The surface the binder covers is a stretch of beta strands, together with the loops and short helical segments around them, on a dinitrogenase iron-molybdenum cofactor biosynthesis domain-containing protein from Oceanospirillales. The binder is a 64-residue minibinder that lays two helices against it. All structures here are computed, and every verdict on binding comes from a prediction about the interface, with nothing measured.

Target sequence: MKIAVASRDGISVAGRISKCKSWIVFQSGAAGSGLVDQQQIKLVEMIVLPREQVLQYYQDDMPHPLAECDAVIGASADENLVNMIALRGINAVLTAETDPVKAVAGYLSQ

Starting binder: SNLSLEEKEELVQILKETVLRTVNTAQESGMPFDIYQTLMRYLARFFFKFREIIMGEEEEEENQ

Structure prediction before any mutation:
């Protein structure tokens, strides 16, 4: 299971994901509904999106790096954007957690 | 001498691969999770800062 977290500084979860260029990708052990694997959250990728792939500008004429993720996490997001990217398989989730790894752990424990 | 865009992208990619390998090796060696989490944060922060400086994107702060 791959989960992307919006983060401009690598330390905190970013809001306004429609405008965010920087993302940290984590992978869990992905054992079905097994919550035990959440403690093996691995850093597997760090992405800085080119301008044309920032979500507010994204057009469905190119593969999107975030589309490989089961979820994308941020502190805030535009509702219309969330609905639009959901049609393309990008599941956006909001969190009040400020730490990226804790945000992923919280999502996986739900 | 000035680096081309392609050379800057190569340096960024080399750092990314190095960070990912370092973090993955530490996790496979059984590093305690809280220490591993701290390592991930510092290396991710370093990568984003390095990329900003190399690519000059500090001048585009308004776009974040």
């Amino acid at each position: 299971m791959k989960i992307a977290v919006a983060s401009r500084d690598g330390i905190s979860v970013a809001g306004r994901i429609s405008k965010c260029k920087s993302w940290i990708v984590f992978q869990s052990g992905a054992a079905g509904s097994g919550l035990v694997d959440q403690q093996q959250i691995k850093l597997v990728e760090m992405i800085v999106l080119p301008r044309e792939q920032v979500l507010q500008y994204y057009q469905d004429d190119m593969p999107h790096p975030l589309a490989e993720c089961d979820a994308v996490i941020g502190a805030s997001a535009d509702e219309n954007l969330v609905n639009m990217i959901a049609l393309r398989g990008i599941n956006a989730v909001l969190t009040a957690e400020t730490d990226p790894v804790k945000a992923v752990a919280g999502y996986l424990s739900q | 001498s000035n680096l081309s865009l392609e050379e800057k992208e190569e340096l960024v990619q080399i750092l990314k691969e190095t960070v990912l390998r370092t973090v993955n090796t530490a996790q496979e060696s059984g590093m305690p999770f809280d220490i591993y989490q701290t390592l991930m944060r510092y290396l991710a922060r370093f990568f984003f800062k390095f990329r900003e400086i190399i690519m000059g994107e500090e001048e585009e702060e308004e776009n974040q």

In the starting model, the binder's first helix runs along the target strand from Lys42 to Met46. Binder Leu20 lies against that strand, and binder Lys16 forms a salt bridge with target Glu45. The second helix sets Met40 against target Phe26, Leu43 and Val101, and carries Phe47 and Phe48 toward target Met46. Every change below is in the binder. Each mutant is made from and compared with the parent sequence, meaning the best design so far, which is initially the starting binder.

Think of phenylalanine 48 to arginine, with glutamate 60 to glutamine, as a large predicted downgrade to binding. In the parent sequence, Phe48 rests against target Gly10, Ser22, Ile24, Met46 and Val48, while Glu60 pairs with target Arg51. The mutant cannot be placed on the target with confidence. Burying a charge in a largely nonpolar hollow is a likely cost, though the salt bridge is given up at the same time.

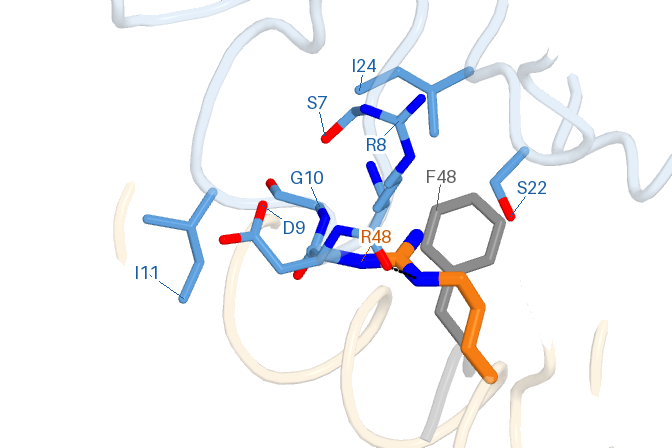
Phenylalanine 48 to arginine near target Gly10, Ser22 and Ile24, with the old side chain gray, the new one orange and target residues blue. Throughout, dashed lines are the polar contacts of just the one model drawn; the text goes by what most predictions agree on, which may be fewer bonds.

With alanine 44 to tryptophan and phenylalanine 47 to leucine, the binder is predicted to bind much less readily. Ala44 only grazes target Gly10 and Met46. Trp44 reaches target Asp9, Gly10, Ser22, Ile24 and Met46 and hydrogen-bonds to the backbone of target Arg8, while Leu47 keeps the contact with target Met46. However, the binder shifts, and its Phe48 loses target Gly10 and Ile24. The tryptophan seems to compete for space its neighbor already fills.

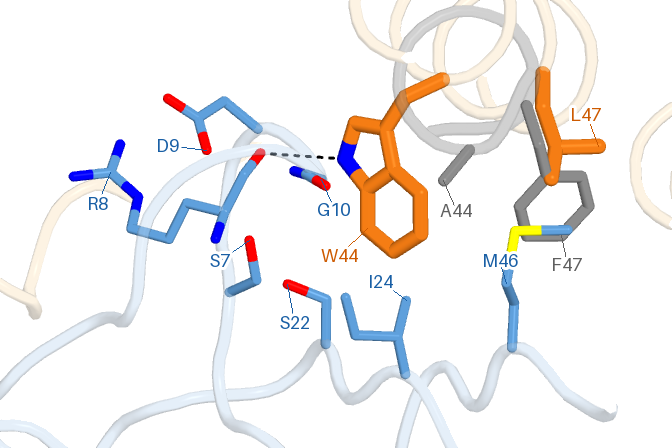
Alanine 44 to tryptophan and phenylalanine 47 to leucine, with target Arg8, Gly10, Ile24 and Met46.

Changing phenylalanine 47 to isoleucine and arginine 51 to leucine is predicted to be strongly unfavorable for binding. The original side chains, a helical turn apart, cover target Met46 and Val48 respectively. No reliable placement emerges for the mutant. Both replacements are hydrophobic but shorter, so nonpolar character alone appears insufficient here.

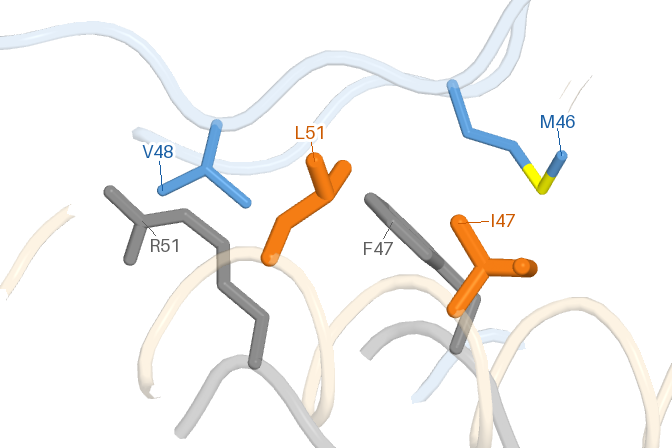
Phenylalanine 47 to isoleucine and arginine 51 to leucine beside target Met46 and Val48.

Think of asparagine 24 to glutamine, with glutamate 52 to phenylalanine, as neutral for predicted binding. Gln24 gives up the contact Asn24 makes with target Lys42, while Phe52 lies against target Val48 from a previously idle position. The second helix also picks up contacts with target Arg8, Asp9 and Ile11. Gains and losses may cancel, and the parent sequence stays.

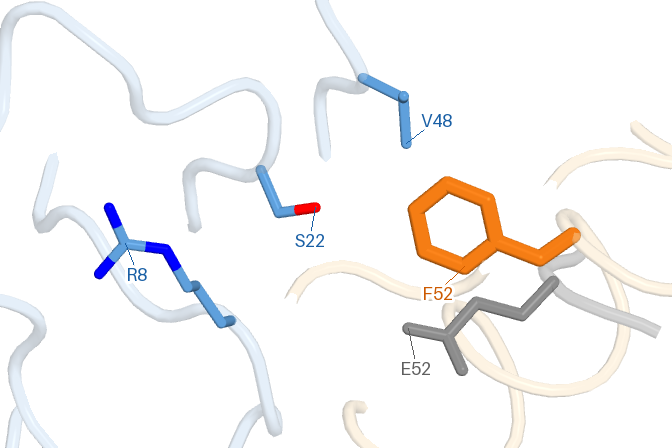
Glutamate 52 to phenylalanine, with target Arg8, Ser22 and Val48.

After glutamine 37 to methionine and glutamine 64 to tryptophan, the binder is expected to bind about as before. Position 37 trades a hydrogen bond to target Asp99 for nonpolar contact with target Val101. At the binder's tip, Gln64 has a backbone hydrogen bond with target Arg8, whereas Trp64 finds no lasting partner. Neither hydrogen bond looks essential.

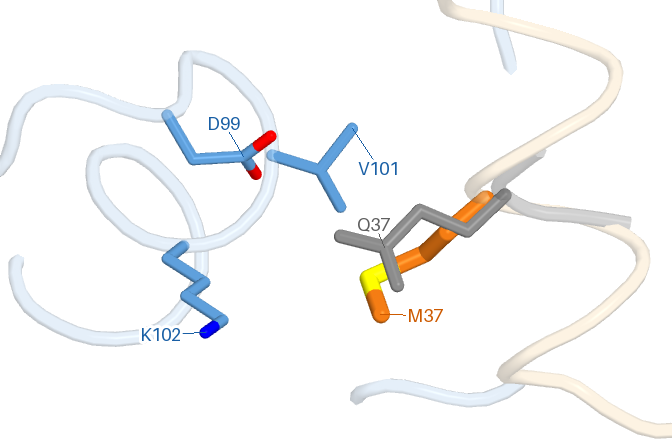
Glutamine 37 to methionine near target Asp99, Val101 and Lys102.

The pairing of phenylalanine 48 to glutamine with glutamate 52 to aspartate is predicted to be unfavorable for binding. Gln48 hydrogen-bonds to the backbone of target Ser7 and Gly10 but loses the ring's packing, and position 52 stays out of contact. Target Lys21 gains a salt bridge with binder Glu57, yet also sits near the like charge of binder Arg51. The new polar bonds probably do not repay the lost nonpolar burial.

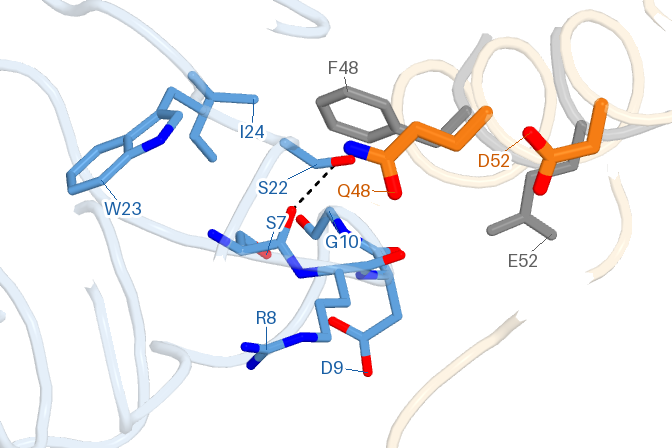
Phenylalanine 48 to glutamine and glutamate 52 to aspartate, with target Ser7, Gly10, Ser22 and Ile24.

Think of glutamine 27 to arginine, with tyrosine 36 to phenylalanine, as making little difference to predicted binding. Gln27 leans on target Lys42; Arg27 instead lies along target Gln39 and hydrogen-bonds to the target backbone at Gln38, Gln39 and Ile41. Phe36 settles against target Ile41 and Val101, where the tyrosine only brushes Ile41 to Leu43. The contacts look richer and do not explain the lack of gain, so neither change is kept.

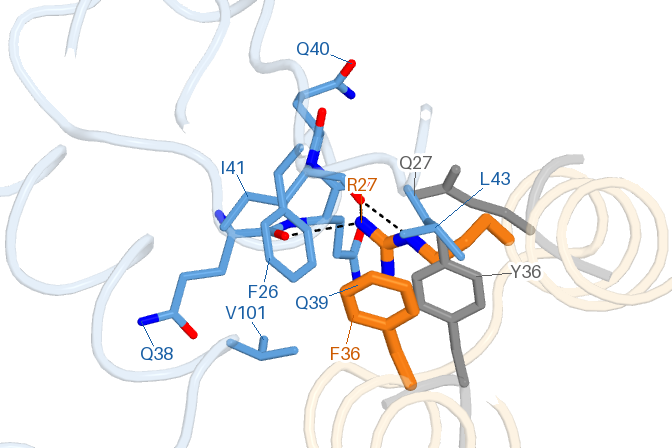
Glutamine 27 to arginine and tyrosine 36 to phenylalanine, with target Gln38, Gln39, Ile41 and Val101.

Carrying phenylalanine 47 to valine and phenylalanine 48 to isoleucine, the binder is predicted to bind far less readily. Val47 still meets target Met46, but Ile48 only skims the hollow around target Gly10 and Ser22. Binder Lys16 also loses its hydrogen bond to the backbone of target Met46. Both new side chains branch at the beta carbon, which suits a helix less well and may limit their reach.

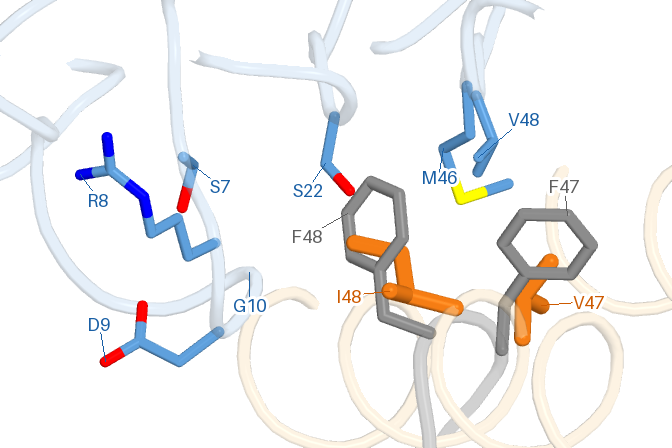
Phenylalanine 47 to valine and phenylalanine 48 to isoleucine, with target Gly10, Ser22, Met46 and Val48.

Valine 19 to leucine, together with phenylalanine 48 to glutamine, is very unfavorable for predicted binding. Position 19 touches target Met46 with either side chain. This time Gln48 makes only glancing contact with target Ser7, Arg8, Ser22 and Val48, without the backbone hydrogen bonds. Both mutants containing Gln48 fall behind, which casts suspicion on it, although the bulkier Leu19 may add to this larger loss.

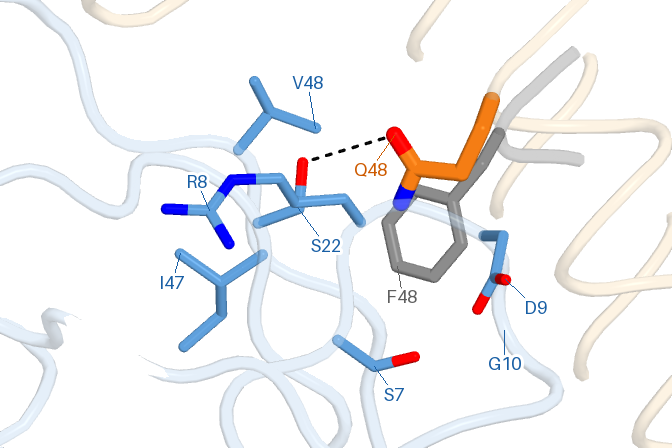
Phenylalanine 48 to glutamine near target Ser7, Arg8, Ser22 and Val48.

Think of tyrosine 36 to arginine, with phenylalanine 47 to arginine, as a severe downgrade to predicted binding. The parent's rings lie near target Ile41 to Leu43 and against target Met46, respectively, and without them the model finds no dependable docking. Charged groups plausibly suit these mostly nonpolar spots poorly, and Arg36 could also be repelled by target Lys42.

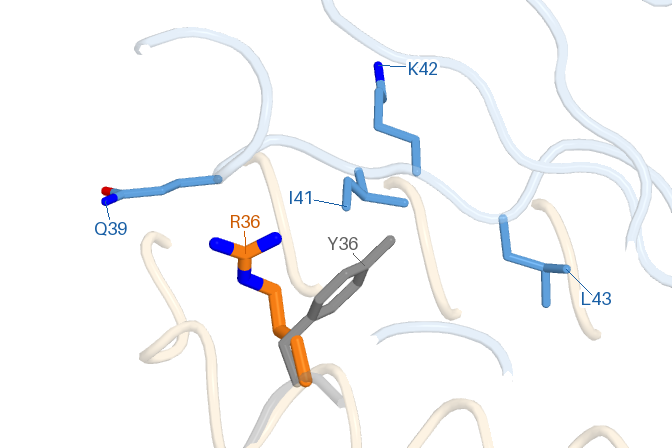
Tyrosine 36 to arginine, with the mutant laid onto the parent's pose near target Ile41, Lys42 and Leu43.

With asparagine 63 to glutamine and glutamine 64 to arginine, the binder is expected to bind much as it did. A faint contact with target Arg51 and the backbone hydrogen bond with target Arg8 disappear, and neither new residue holds on to the target. The binder's tail seems to contribute little.

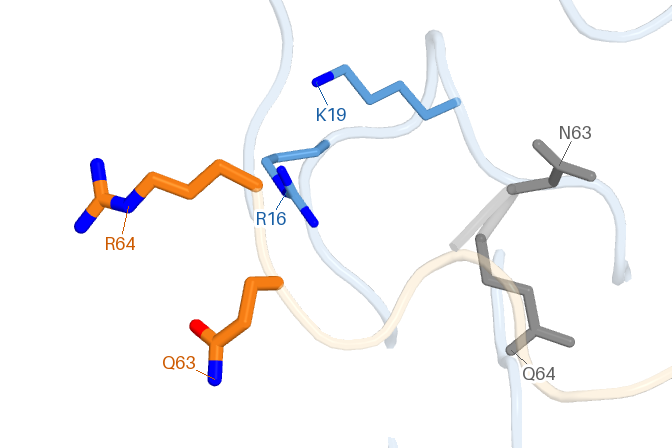
Asparagine 63 to glutamine and glutamine 64 to arginine, with the old binder laid onto the new pose near target Arg16 and Lys19.

Changing phenylalanine 47 to leucine and phenylalanine 48 to isoleucine is predicted to be highly unfavorable for binding. The rings that cover target Met46 and the adjoining hollow are both gone, and the mutant's position on the target is uncertain. As with the valine and isoleucine pair, two smaller hydrophobic residues apparently cannot replace both rings at once.

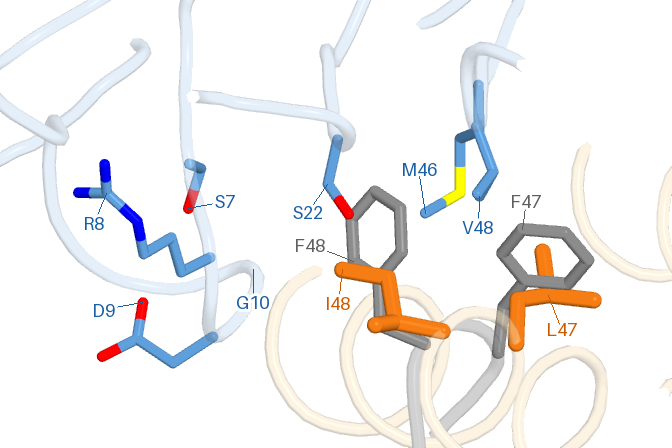
Phenylalanine 47 to leucine and phenylalanine 48 to isoleucine, with target Gly10, Ser22, Met46 and Val48.

Think of phenylalanine 47 to aspartate, with phenylalanine 48 to asparagine, as a steep predicted downgrade. Again no trustworthy complex is modelled. These short polar side chains prefer water, and would offer little cover for target Met46, Ile24 and Val48.

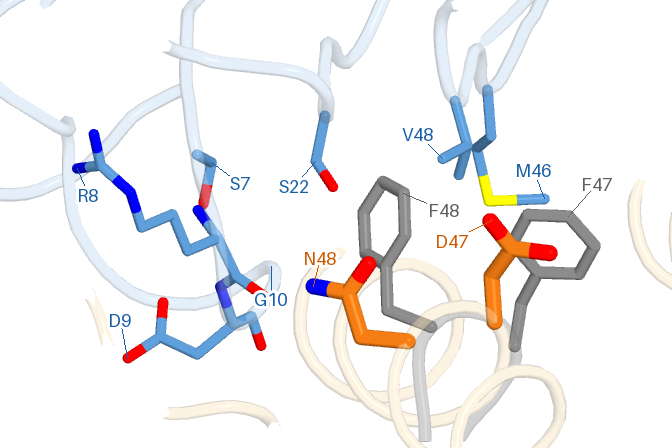
Phenylalanine 47 to aspartate and phenylalanine 48 to asparagine, with the mutant laid onto the parent's pose near target Ser22, Met46 and Val48.

Given leucine 20 to valine and glutamine 37 to tyrosine, the binder is predicted to bind about as readily as before. Leu20 spans target Leu43 to Met46, whereas Val20 reaches only Val44, and binder Lys16 and Val23 each lose a contact with that strand. Tyr37 keeps the hydrogen bond to target Asp99 and adds packing there and on target Val101, while binder Arg41 bonds to the backbone of target Ile11. The second helix may be making up what the first loses. The parent sequence is still the starting binder.

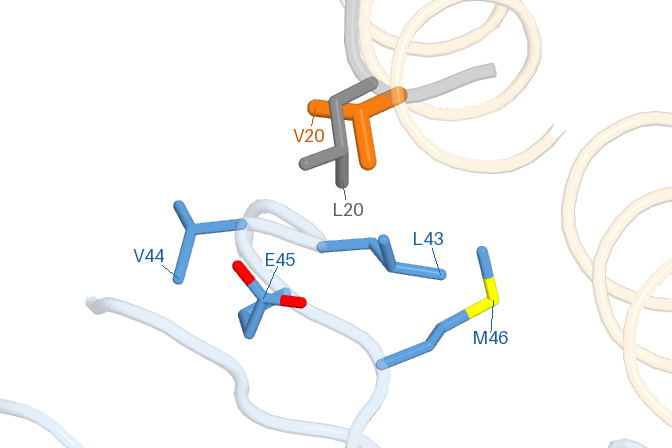
Leucine 20 to valine beside target Leu43, Val44, Glu45 and Met46.

Glutamine 27 to phenylalanine, with glutamate 62 to phenylalanine, is predicted to be favorable for binding. Phe27 keeps the contact with target Lys42 and extends it to target Gln39, and binder Ala44 now nestles against target Gly10. Position 62 has no steady partner before or after. A flat ring lying on the carbon chains of polar residues is the likelier source of the gain, but neither change is tested alone. Both enter the parent sequence.

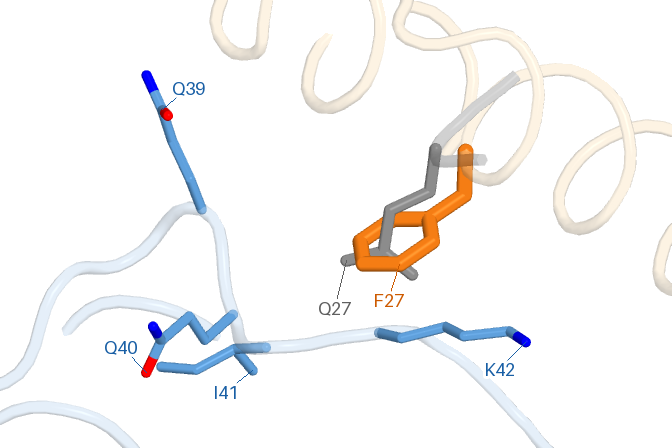
Glutamine 27 to phenylalanine, with target Gln39, Gln40, Ile41 and Lys42.

Think of phenylalanine 48 to leucine, with arginine 51 to histidine, as an upgrade to predicted binding. Leu48 touches target Asp9 and Ser22, a smaller footprint than the ring's, and binder Ala44 loses its packing on target Gly10. His51 retains the contact with target Val48. The contacts do not explain the improvement. Leucine is nonpolar and comfortable in a helix, Phe47 remains beside it, and histidine may ease repulsion from target Lys21, but these are inferences. Position 48 evidently need not be aromatic, and both changes join the parent sequence.

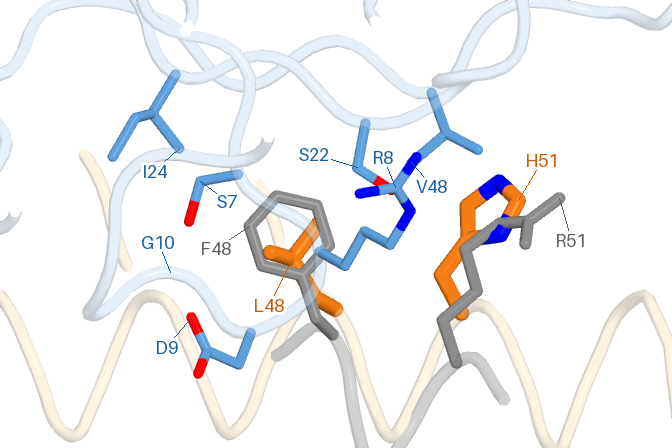
Phenylalanine 48 to leucine and arginine 51 to histidine, with target Asp9, Ser22 and Val48.

With valine 19 to threonine and glutamate 28 to arginine, the binder is predicted to bind less readily. Thr19 still touches target Met46, but brings a hydroxyl to a nonpolar contact. In the current parent sequence, Glu28 forms a salt bridge with target Lys42; Arg28 reverses the charge and has no steady partner. Either could account for the loss.

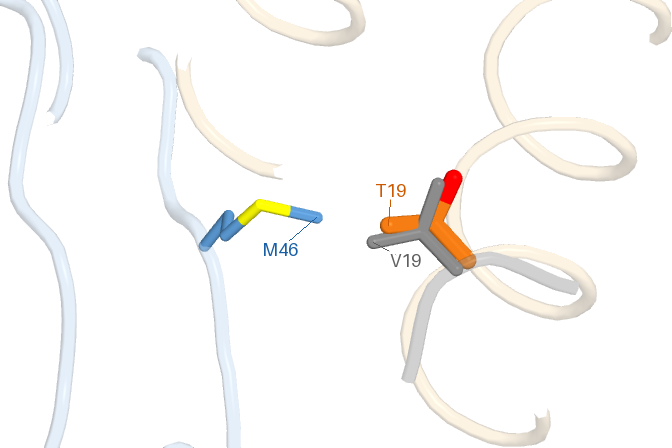
Valine 19 to threonine beside target Met46.

The combination of glutamate 60 to lysine and glutamate 61 to aspartate is neutral for predicted binding. Neither glutamate holds a steady contact in this parent sequence. Lys60 grazes target Lys21, while Asp61 forms a salt bridge with target Arg8 and touches target Lys19. Exposed charge pairs often gain little over contact with water, which may be why the result is level. The changes are not kept.

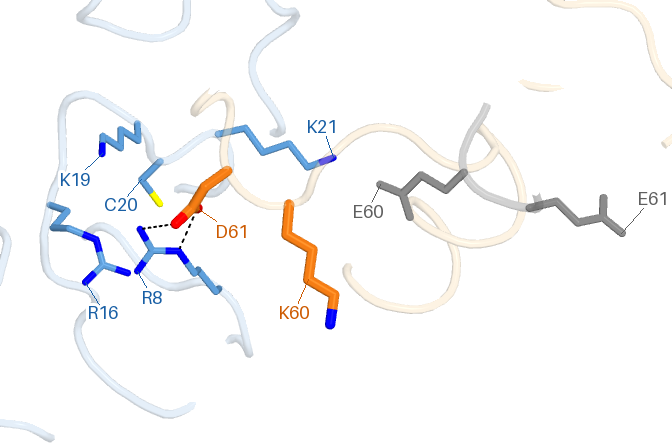
Glutamate 60 to lysine and glutamate 61 to aspartate, with the old binder laid onto the new pose near target Arg8, Lys19 and Lys21.

The best design overall differs from the start by Phe27, Leu48, His51 and Phe62. Its interface is modelled with confidence, and it is predicted to bind far better than the starting binder.

Final binder: SNLSLEEKEELVQILKETVLRTVNTAFESGMPFDIYQTLMRYLARFFLKFHEIIMGEEEEEFNQ

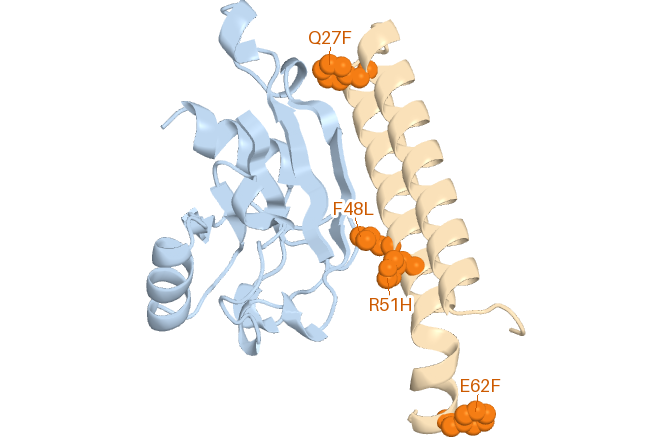
The whole final complex, with the target pale blue, the binder pale orange and the side chains that differ from the start as orange spheres.

The predictions favor a binder that covers target Leu43 and Met46 with nonpolar side chains, here Val19, Leu20, Val23, Met40 and Phe47. Phe47 is the one to be most wary of replacing: every mutant without it falls far behind, although each also carries a second change. Binder position 48 does best with leucine or phenylalanine, and the best design pairs leucine with His51 over target Val48. At binder position 27, the favored design lays an aromatic ring across target Gln39 to Lys42.

Around this core, the favored model matches the target's charges, with binder Lys16 at Glu45, binder Glu28 at Lys42, and binder Gln37 and Arg41 at Asp99. Position 37 also tolerates methionine or tyrosine, and reworking the tail's polar contacts makes little predicted difference. The predictions argue against polar or charged residues at binder positions 47 and 48, replacing both of their rings together, and probably a bulky residue at 44 or a reversed charge at 28.